# Mutating a nanobody against CutA

A tryptophan, with its broad indole ring, projected from a strand of our target, the divalent-cation tolerance protein CutA from the Bacteroidota/Chlorobiota group. From that ring, the site ran past tyrosines, glutamates and loop prolines to a helical surface.

The target sequence: MIASSVAIVITSFPDSEVASEVVNTLVAENLAACGTISGPSRSIYRWKGEVVQENEHTIILKTHQQCVTKLVNRLTTLHPYEVPEVLVFPAQSAAEGYESWVTSQCSRQFPTDPGSD

The starting nanobody: EVQLQASGGGFVQPGGSLRLSCAASGYISEKELIGWFRQAPGKEREFVSAISWNELGYTYYADSVKGRFTISRDNSKNTVYLQMNSLRAEDTATYYCAPARMYHNHFVVEGYDYWGQGTQVTVSS

Predicted structure:
Amino acid sequence: MIASSVAIVITSFPDSEVASEVVNTLVAENLAACGTISGPSRSIYRWKGEVVQENEHTIILKTHQQCVTKLVNRLTTLHPYEVPEVLVFPAQSAAEGYESWVTSQCSRQFPTDPGSD
Amino acid sequence: EVQLQASGGGFVQPGGSLRLSCAASGYISEKELIGWFRQAPGKEREFVSAISWNELGYTYYADSVKGRFTISRDNSKNTVYLQMNSLRAEDTATYYCAPARMYHNHFVVEGYDYWGQGTQVTVSS
Repeated sequence: MIASSVAIVITSFPDSEVASEVVNTLVAENLAACGTISGPSRSIYRWKGEVVQENEHTIILKTHQQCVTKLVNRLTTLHPYEVPEVLVFPAQSAAEGYESWVTSQCSRQFPTDPGSD
Repeated sequence: EVQLQASGGGFVQPGGSLRLSCAASGYISEKELIGWFRQAPGKEREFVSAISWNELGYTYYADSVKGRFTISRDNSKNTVYLQMNSLRAEDTATYYCAPARMYHNHFVVEGYDYWGQGTQVTVSS
């Protein structure tokens, strides 16, 4: 069984306006086929020895496996956090039309491999 | 290593306005935010506002100043501004600017030794 060429990237942002600007940029640059902004979500974590809570926004990006490295690098550069959540998951499968659509949206950014051995 | 110089403070009546400047010498990383912090006598330094140096330039404000203060930047002058409107007595403090990094909603200043004397803002009737 061969996994899909679709990859899912999950990240979190402090507010929906910054998230929207970043997702717009990534889609416009063909690094992601789409991104879903969910939230507000309650994030709970330890900070300086204390458990704290804050509202954040979860972002789910869909891209092609061949674009993952470029996407992660660009996202990290645009991300407001010093240590952002950026988790990459392969899709086990994708509906045929959706897989083709993701490929068409991201193919401009596929790596060029000059002189590869 | 960046060094930041705050200026533009003064005396103002409640409801008045002031504009602070933070001039940078040196390189500012796209991962950094330039933050304004203030310290009133007998209190700890607190976050006021920050602006990202990345291409998106997003801004953040402490709840106590939201809607009254506006942060902006001028890349050609390597300078950040804080426009302070509708000033209140509780805004009285020494204001400092510093490079910061963001961890979740926490603005952290690490390894920065160039706080300087800051700029005094006094709001009194």

All structures and outcomes here came from prediction, and no affinity was measured. Numbering is sequential along each chain and follows no antibody scheme. In each round, a script mutated the parent sequence, meaning the best nanobody up to that point.

1. We began with Asn54Leu + Arg101Tyr. In the binder's CDR2, Asn54 had hydrogen-bonded to the backbone of target Leu78, while Arg101 in CDR3 had formed a salt bridge with target Glu82. The variant was predicted to bind worse. Leu54 rested against target Pro80 and Tyr101 against Glu82, but this packing probably did not repay the lost polar interactions. Both mutations were dropped.

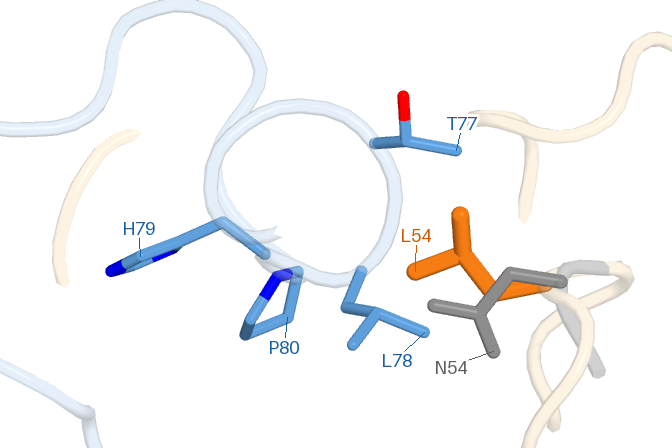
Asn54Leu is shown near target Leu78 and Pro80, with the old side chain gray, the new one orange and target residues blue. In every panel, a dashed line is a polar contact in that particular model; a bond that most other predictions lack is treated as absent in the text.

2. Next came Asn54Leu + Asn105Gly. Asn105, in CDR3, had hydrogen-bonded to target Glu54 through both side chain and backbone. Predicted affinity decreased, and the parent sequence stayed. Glycine lost those bonds and only grazed target Pro14 and Tyr81. Leu54 was common to both rounds so far, which made it a suspect, although it had not been tested alone.

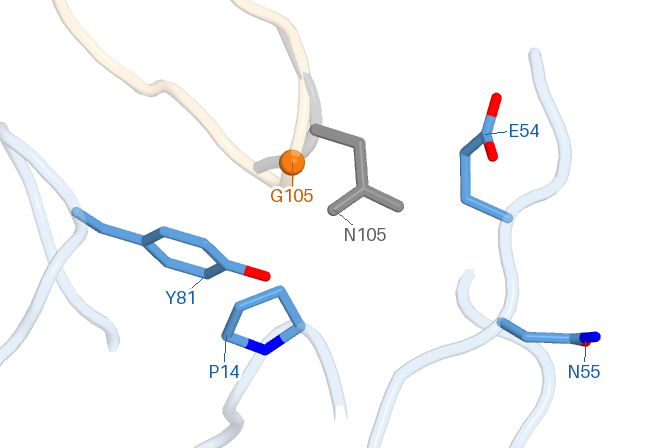
Asn105Gly is shown with target Pro14, Glu54 and Tyr81.

3. His104Phe + Asn105Phe changed neighbours in CDR3. His104 had lain against target Tyr45 and hydrogen-bonded to Glu56, and Asn105 had bonded to Glu54. Predicted affinity was about the same, so neither mutation was kept. Phe104 contacted Tyr45 and Glu56, and Phe105 contacted target Pro14 and Glu54. Aromatic packing may have roughly offset the missing hydrogen bonds.

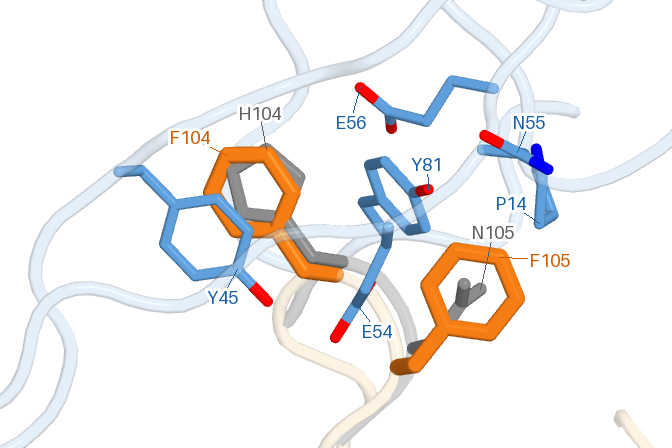
His104Phe + Asn105Phe is shown with target Pro14, Tyr45, Glu54 and Glu56.

4. Tyr58Trp enlarged a CDR2 ring that had sat against target Val18 and Pro80. This design was predicted to bind about as well as the parent sequence, which stayed in place. The indole kept Val18 and reached target Glu21 but left Pro80, apparently an even trade.

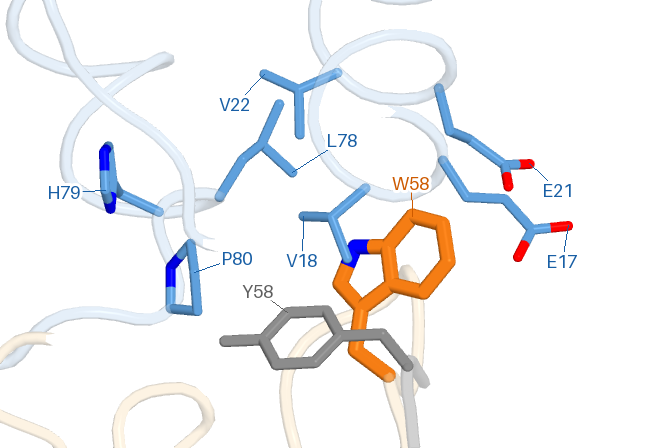
Tyr58Trp is shown with target Val18, Glu21 and Pro80.

5. Arg101Gly + His104Tyr replaced the arginine paired with target Glu82 and the histidine touching target Tyr45 and Glu56. Predicted affinity increased, and this became the parent sequence. Tyr104 lay against Tyr45 and Glu56, Gly101 scarcely reached Glu82, and binder Glu30 gained contact with target Thr77. The larger ring or a more flexible loop might have outweighed the lost salt bridge, but the two effects could not be separated.

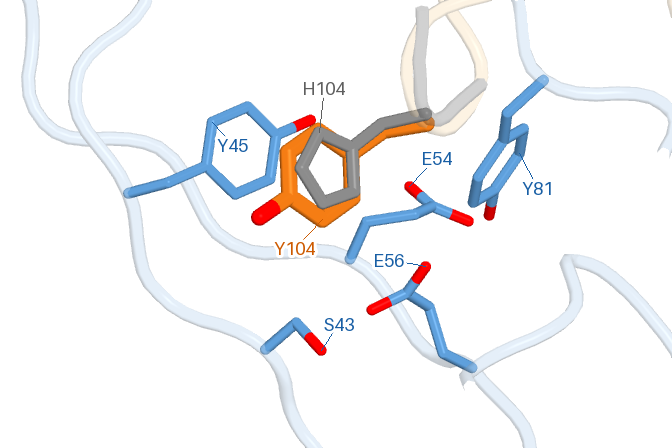
His104Tyr is shown with target Tyr45, Glu54 and Glu56.

6. Tyr104Phe removed the hydroxyl from the ring lying against target Tyr45 and Glu56. Predicted binding was essentially unchanged, and tyrosine was retained. Phenylalanine made the same contacts, which suggested that the ring mattered more than its hydroxyl.

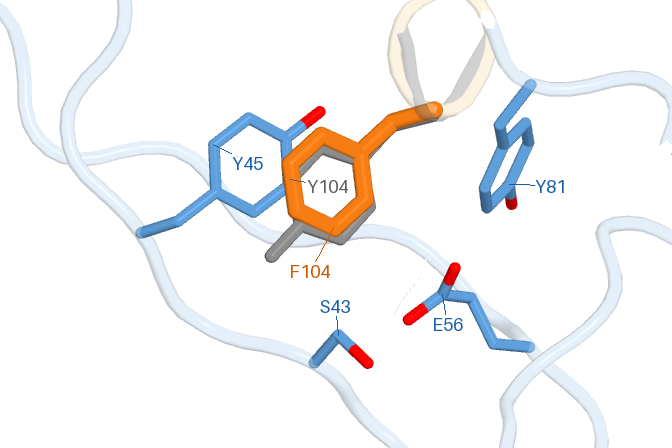
Tyr104Phe is shown with target Tyr45 and Glu56.

7. Tyr103Glu changed a CDR3 residue that had leaned on Trp47, the target tryptophan we met at the outset. The mutation was predicted to destabilize the complex and was discarded. Glu103 still touched Trp47 but brought a negative charge close to target Glu82. Repulsion and the loss of an aromatic partner for the indole were both plausible costs.

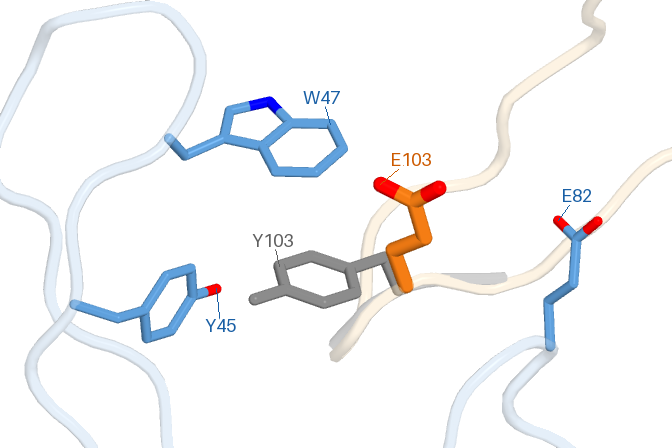
Tyr103Glu is shown with target Tyr45, Trp47 and Glu82.

8. Glu55Tyr + Tyr104Gly involved both CDR2 and CDR3. Glu55 had formed a salt bridge with target Arg74 and touched Leu78, while lying near the like charge of Glu29. Tyr104 had covered target Tyr45 and Glu56. The variant was predicted to bind far worse and was set aside. Tyr55 hydrogen-bonded to target Thr25, but the salt bridge was gone, and Gly104 made almost no contact. Removing the ring probably left a gap over the target's strands, though either mutation could have contributed.

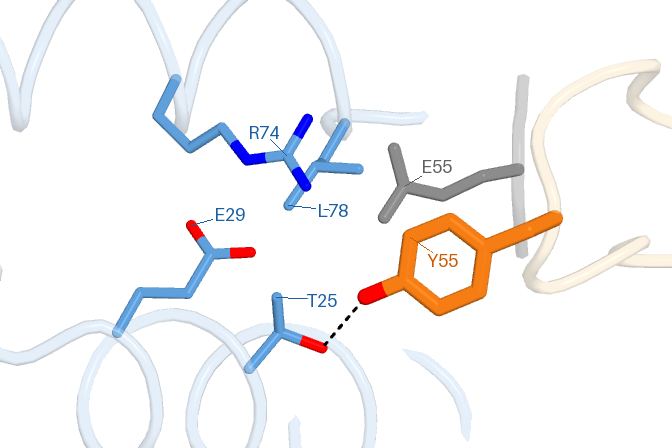
Glu55Tyr is shown with target Thr25, Glu29, Arg74 and Leu78.

9. Met102Lys altered a CDR3 residue that had nestled among target Pro14, Pro80 and Tyr81, with a backbone-to-backbone hydrogen bond to Glu82. Predicted affinity held about level, and methionine stayed. Lysine lost Pro80 but preserved the rest, presumably because its long, flexible chain could stand in for methionine's.

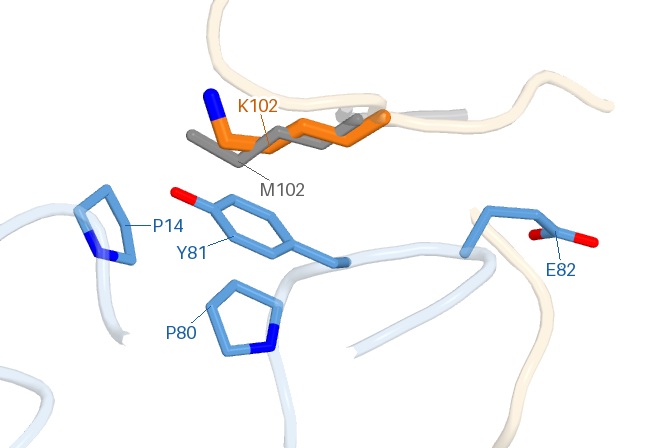
Met102Lys is shown with target Pro14, Pro80, Tyr81 and Glu82.

10. Tyr58Ile + Met102Trp replaced the ring beside target Val18 and Pro80, along with the methionine beside Pro14, Pro80 and Tyr81. The pair was predicted to destabilize the complex and was not kept. Both new residues had the same partners as before, so the contacts did not explain the result.

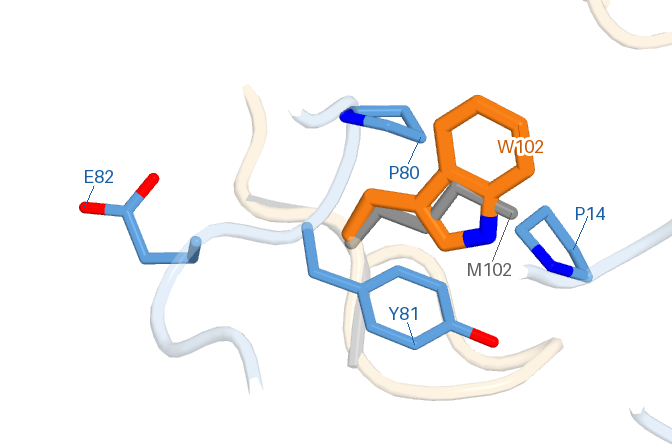
Met102Trp is shown with target Pro14, Pro80, Tyr81 and Glu82.

11. Tyr58Trp + Asn105Asp revisited the tyrosine on target Val18 and Pro80 and the asparagine bonded to target Glu54. There was no appreciable change in predicted affinity, and the parent sequence stood. Trp58 now spanned target Val18, Glu21, Val22 and Pro80 and bonded to the Leu78 backbone. Asp105 bonded to Glu54 through its own backbone but placed like charges together. A gain and a penalty may have cancelled, although Tyr58Trp alone had also been neutral.

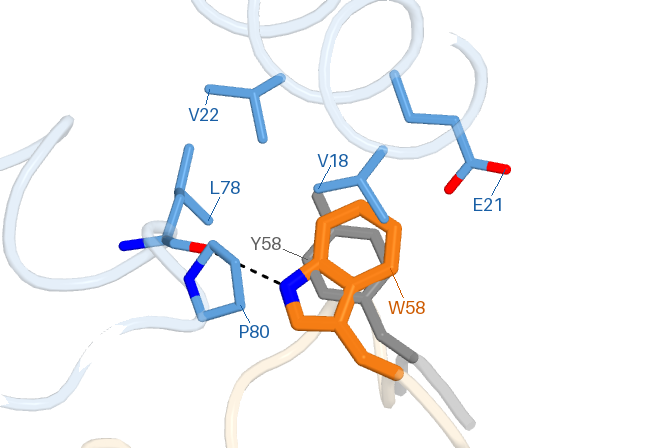
Tyr58Trp is shown with target Val18, Glu21, Val22, Leu78 and Pro80.

12. Leu33Phe + Gly101Arg changed two residues with only glancing contacts, Leu33 of CDR1 near target Pro80 and Gly101 near target Glu82. The design was predicted to bind better, and both mutations were carried forward. Phe33 settled against Pro80, Arg101 restored the original salt bridge, and binder Lys31 gained hydrogen bonds to the target backbone at Thr76, His79 and Tyr81. Aromatic faces suit proline rings, and arginine complements glutamate, so either mutation or both could have helped.

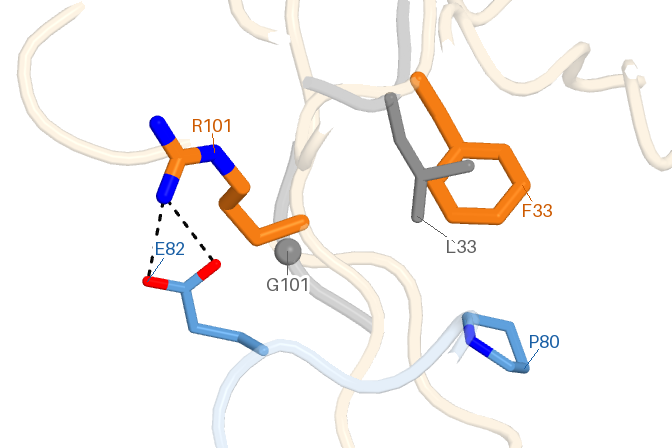
Leu33Phe + Gly101Arg is shown with target Pro80 and Glu82.

13. Leu56Val + Tyr58Glu took us back to CDR2. Leu56 had touched target Glu21 and Leu78, while Tyr58 had contacted Val18 and Pro80 and bonded to the Leu78 backbone. Predicted affinity decreased sharply, and the pair was rejected. Val56 kept only Leu78, Glu58 kept only Val18, and binder Tyr60 lost a hydrogen bond to target Asp15. The likely costs were reduced packing and a charge placed against a nonpolar patch.

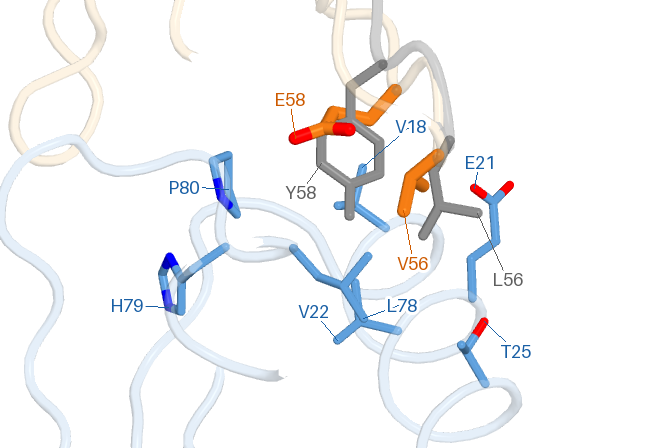
Leu56Val + Tyr58Glu is shown with target Val18, Glu21, Leu78 and Pro80.

14. Ser52Phe replaced a CDR2 serine that had made no steady contact with the target. It was predicted to stabilize the complex and entered the parent sequence. The ring reached target His79 and Pro80, while binder residues 54 to 56 loosened their hold on Leu78. With just one mutation, the gain belonged to Phe52, probably because it filled unused space beside the proline loop.

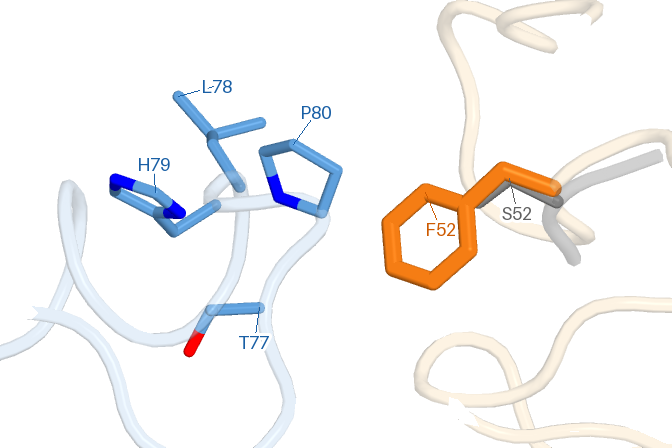
Ser52Phe is shown with target Leu78, His79 and Pro80.

15. In Leu56Ile + Tyr104Asn, the outgoing leucine had only brushed target Glu21, Thr25 and Leu78, whereas the tyrosine had lain across target Tyr45, Glu54 and Glu56. The variant was predicted to bind worse and was dropped. Ile56 remained peripheral. Asn104 touched Tyr45 and made a backbone hydrogen bond to it but lost the glutamates, and binder Asn105 shifted from Glu54 toward target Pro14 and Tyr81. Loss of the ring seemed the likelier cause.

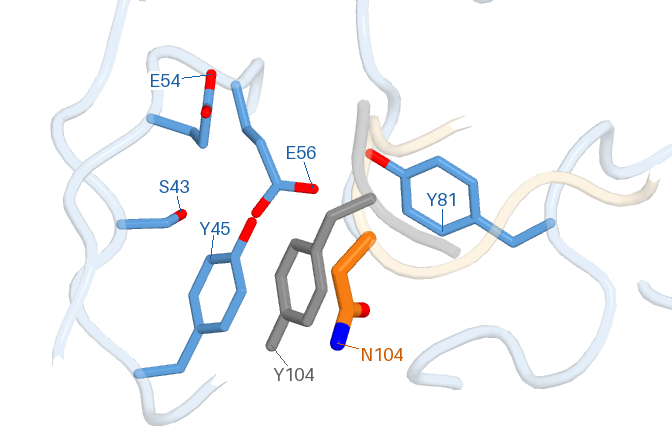
Tyr104Asn is shown with target Tyr45, Glu54 and Glu56.

16. Phe52Tyr added a hydroxyl to the ring resting on target His79 and Pro80. Predicted affinity decreased, so phenylalanine stayed. Tyr52 kept both contacts and even hydrogen-bonded to the His79 backbone, so the contacts offered no explanation. One possibility was that stripping water from the hydroxyl cost more than the bond returned.

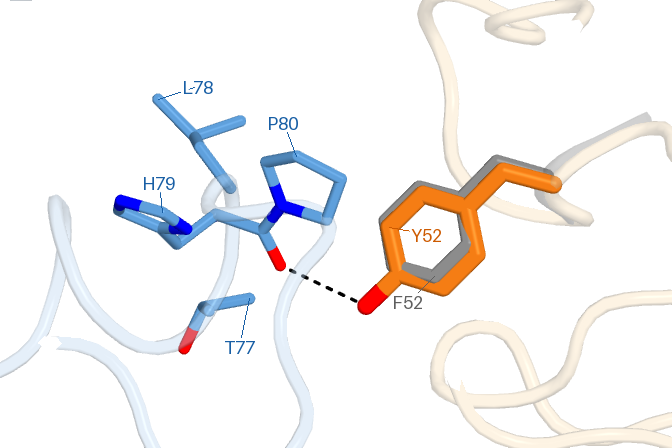
Phe52Tyr is shown with target His79 and Pro80.

The best design overall came from round 14 and carried Leu33Phe + Ser52Phe + His104Tyr, with position 101 back at its original arginine. It was predicted to bind far better than the starting nanobody, and its interface was modelled with confidence.

The final nanobody: EVQLQASGGGFVQPGGSLRLSCAASGYISEKEFIGWFRQAPGKEREFVSAIFWNELGYTYYADSVKGRFTISRDNSKNTVYLQMNSLRAEDTATYYCAPARMYYNHFVVEGYDYWGQGTQVTVSS

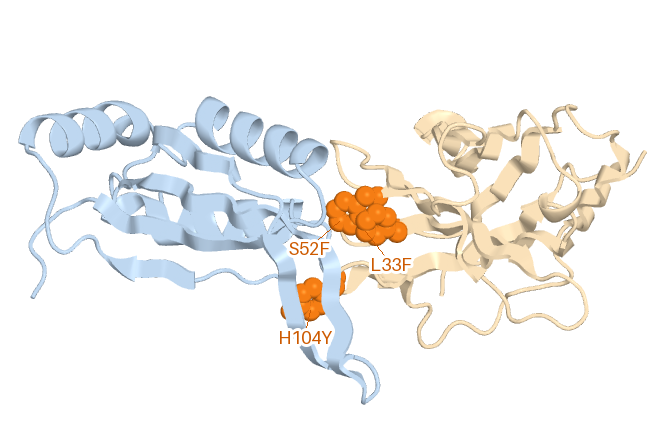
The whole final complex is shown with the target pale blue, the binder pale orange and the side chains that differ from the start as orange spheres.

So what did this target want from a binder? The predictions favored aromatic rings around target Pro80, supplied by binder Phe33, Phe52 and Tyr58. The clearest evidence was for phenylalanine at 52, while 58 also accepted tryptophan. Over the target's strands, they favored tyrosine or phenylalanine at binder position 104 against Tyr45, and tyrosine over glutamate at 103 against Trp47. Binder His106 and Val108 also contacted that tryptophan but were never varied.

Between those patches, binder position 102 accepted a long, flexible methionine or lysine. The best design also paired binder Glu55 with target Arg74, Arg101 with Glu82, and Asn105 with Glu54, though none of these pairings was tested alone.

The predictions disfavored a hydroxyl on the ring at 52, an acid at 103, and designs that put an acid at 58 or a small residue at 104. On the whole, they favored keeping aromatic packing intact, and a new hydrogen bond was no guarantee of better predicted binding.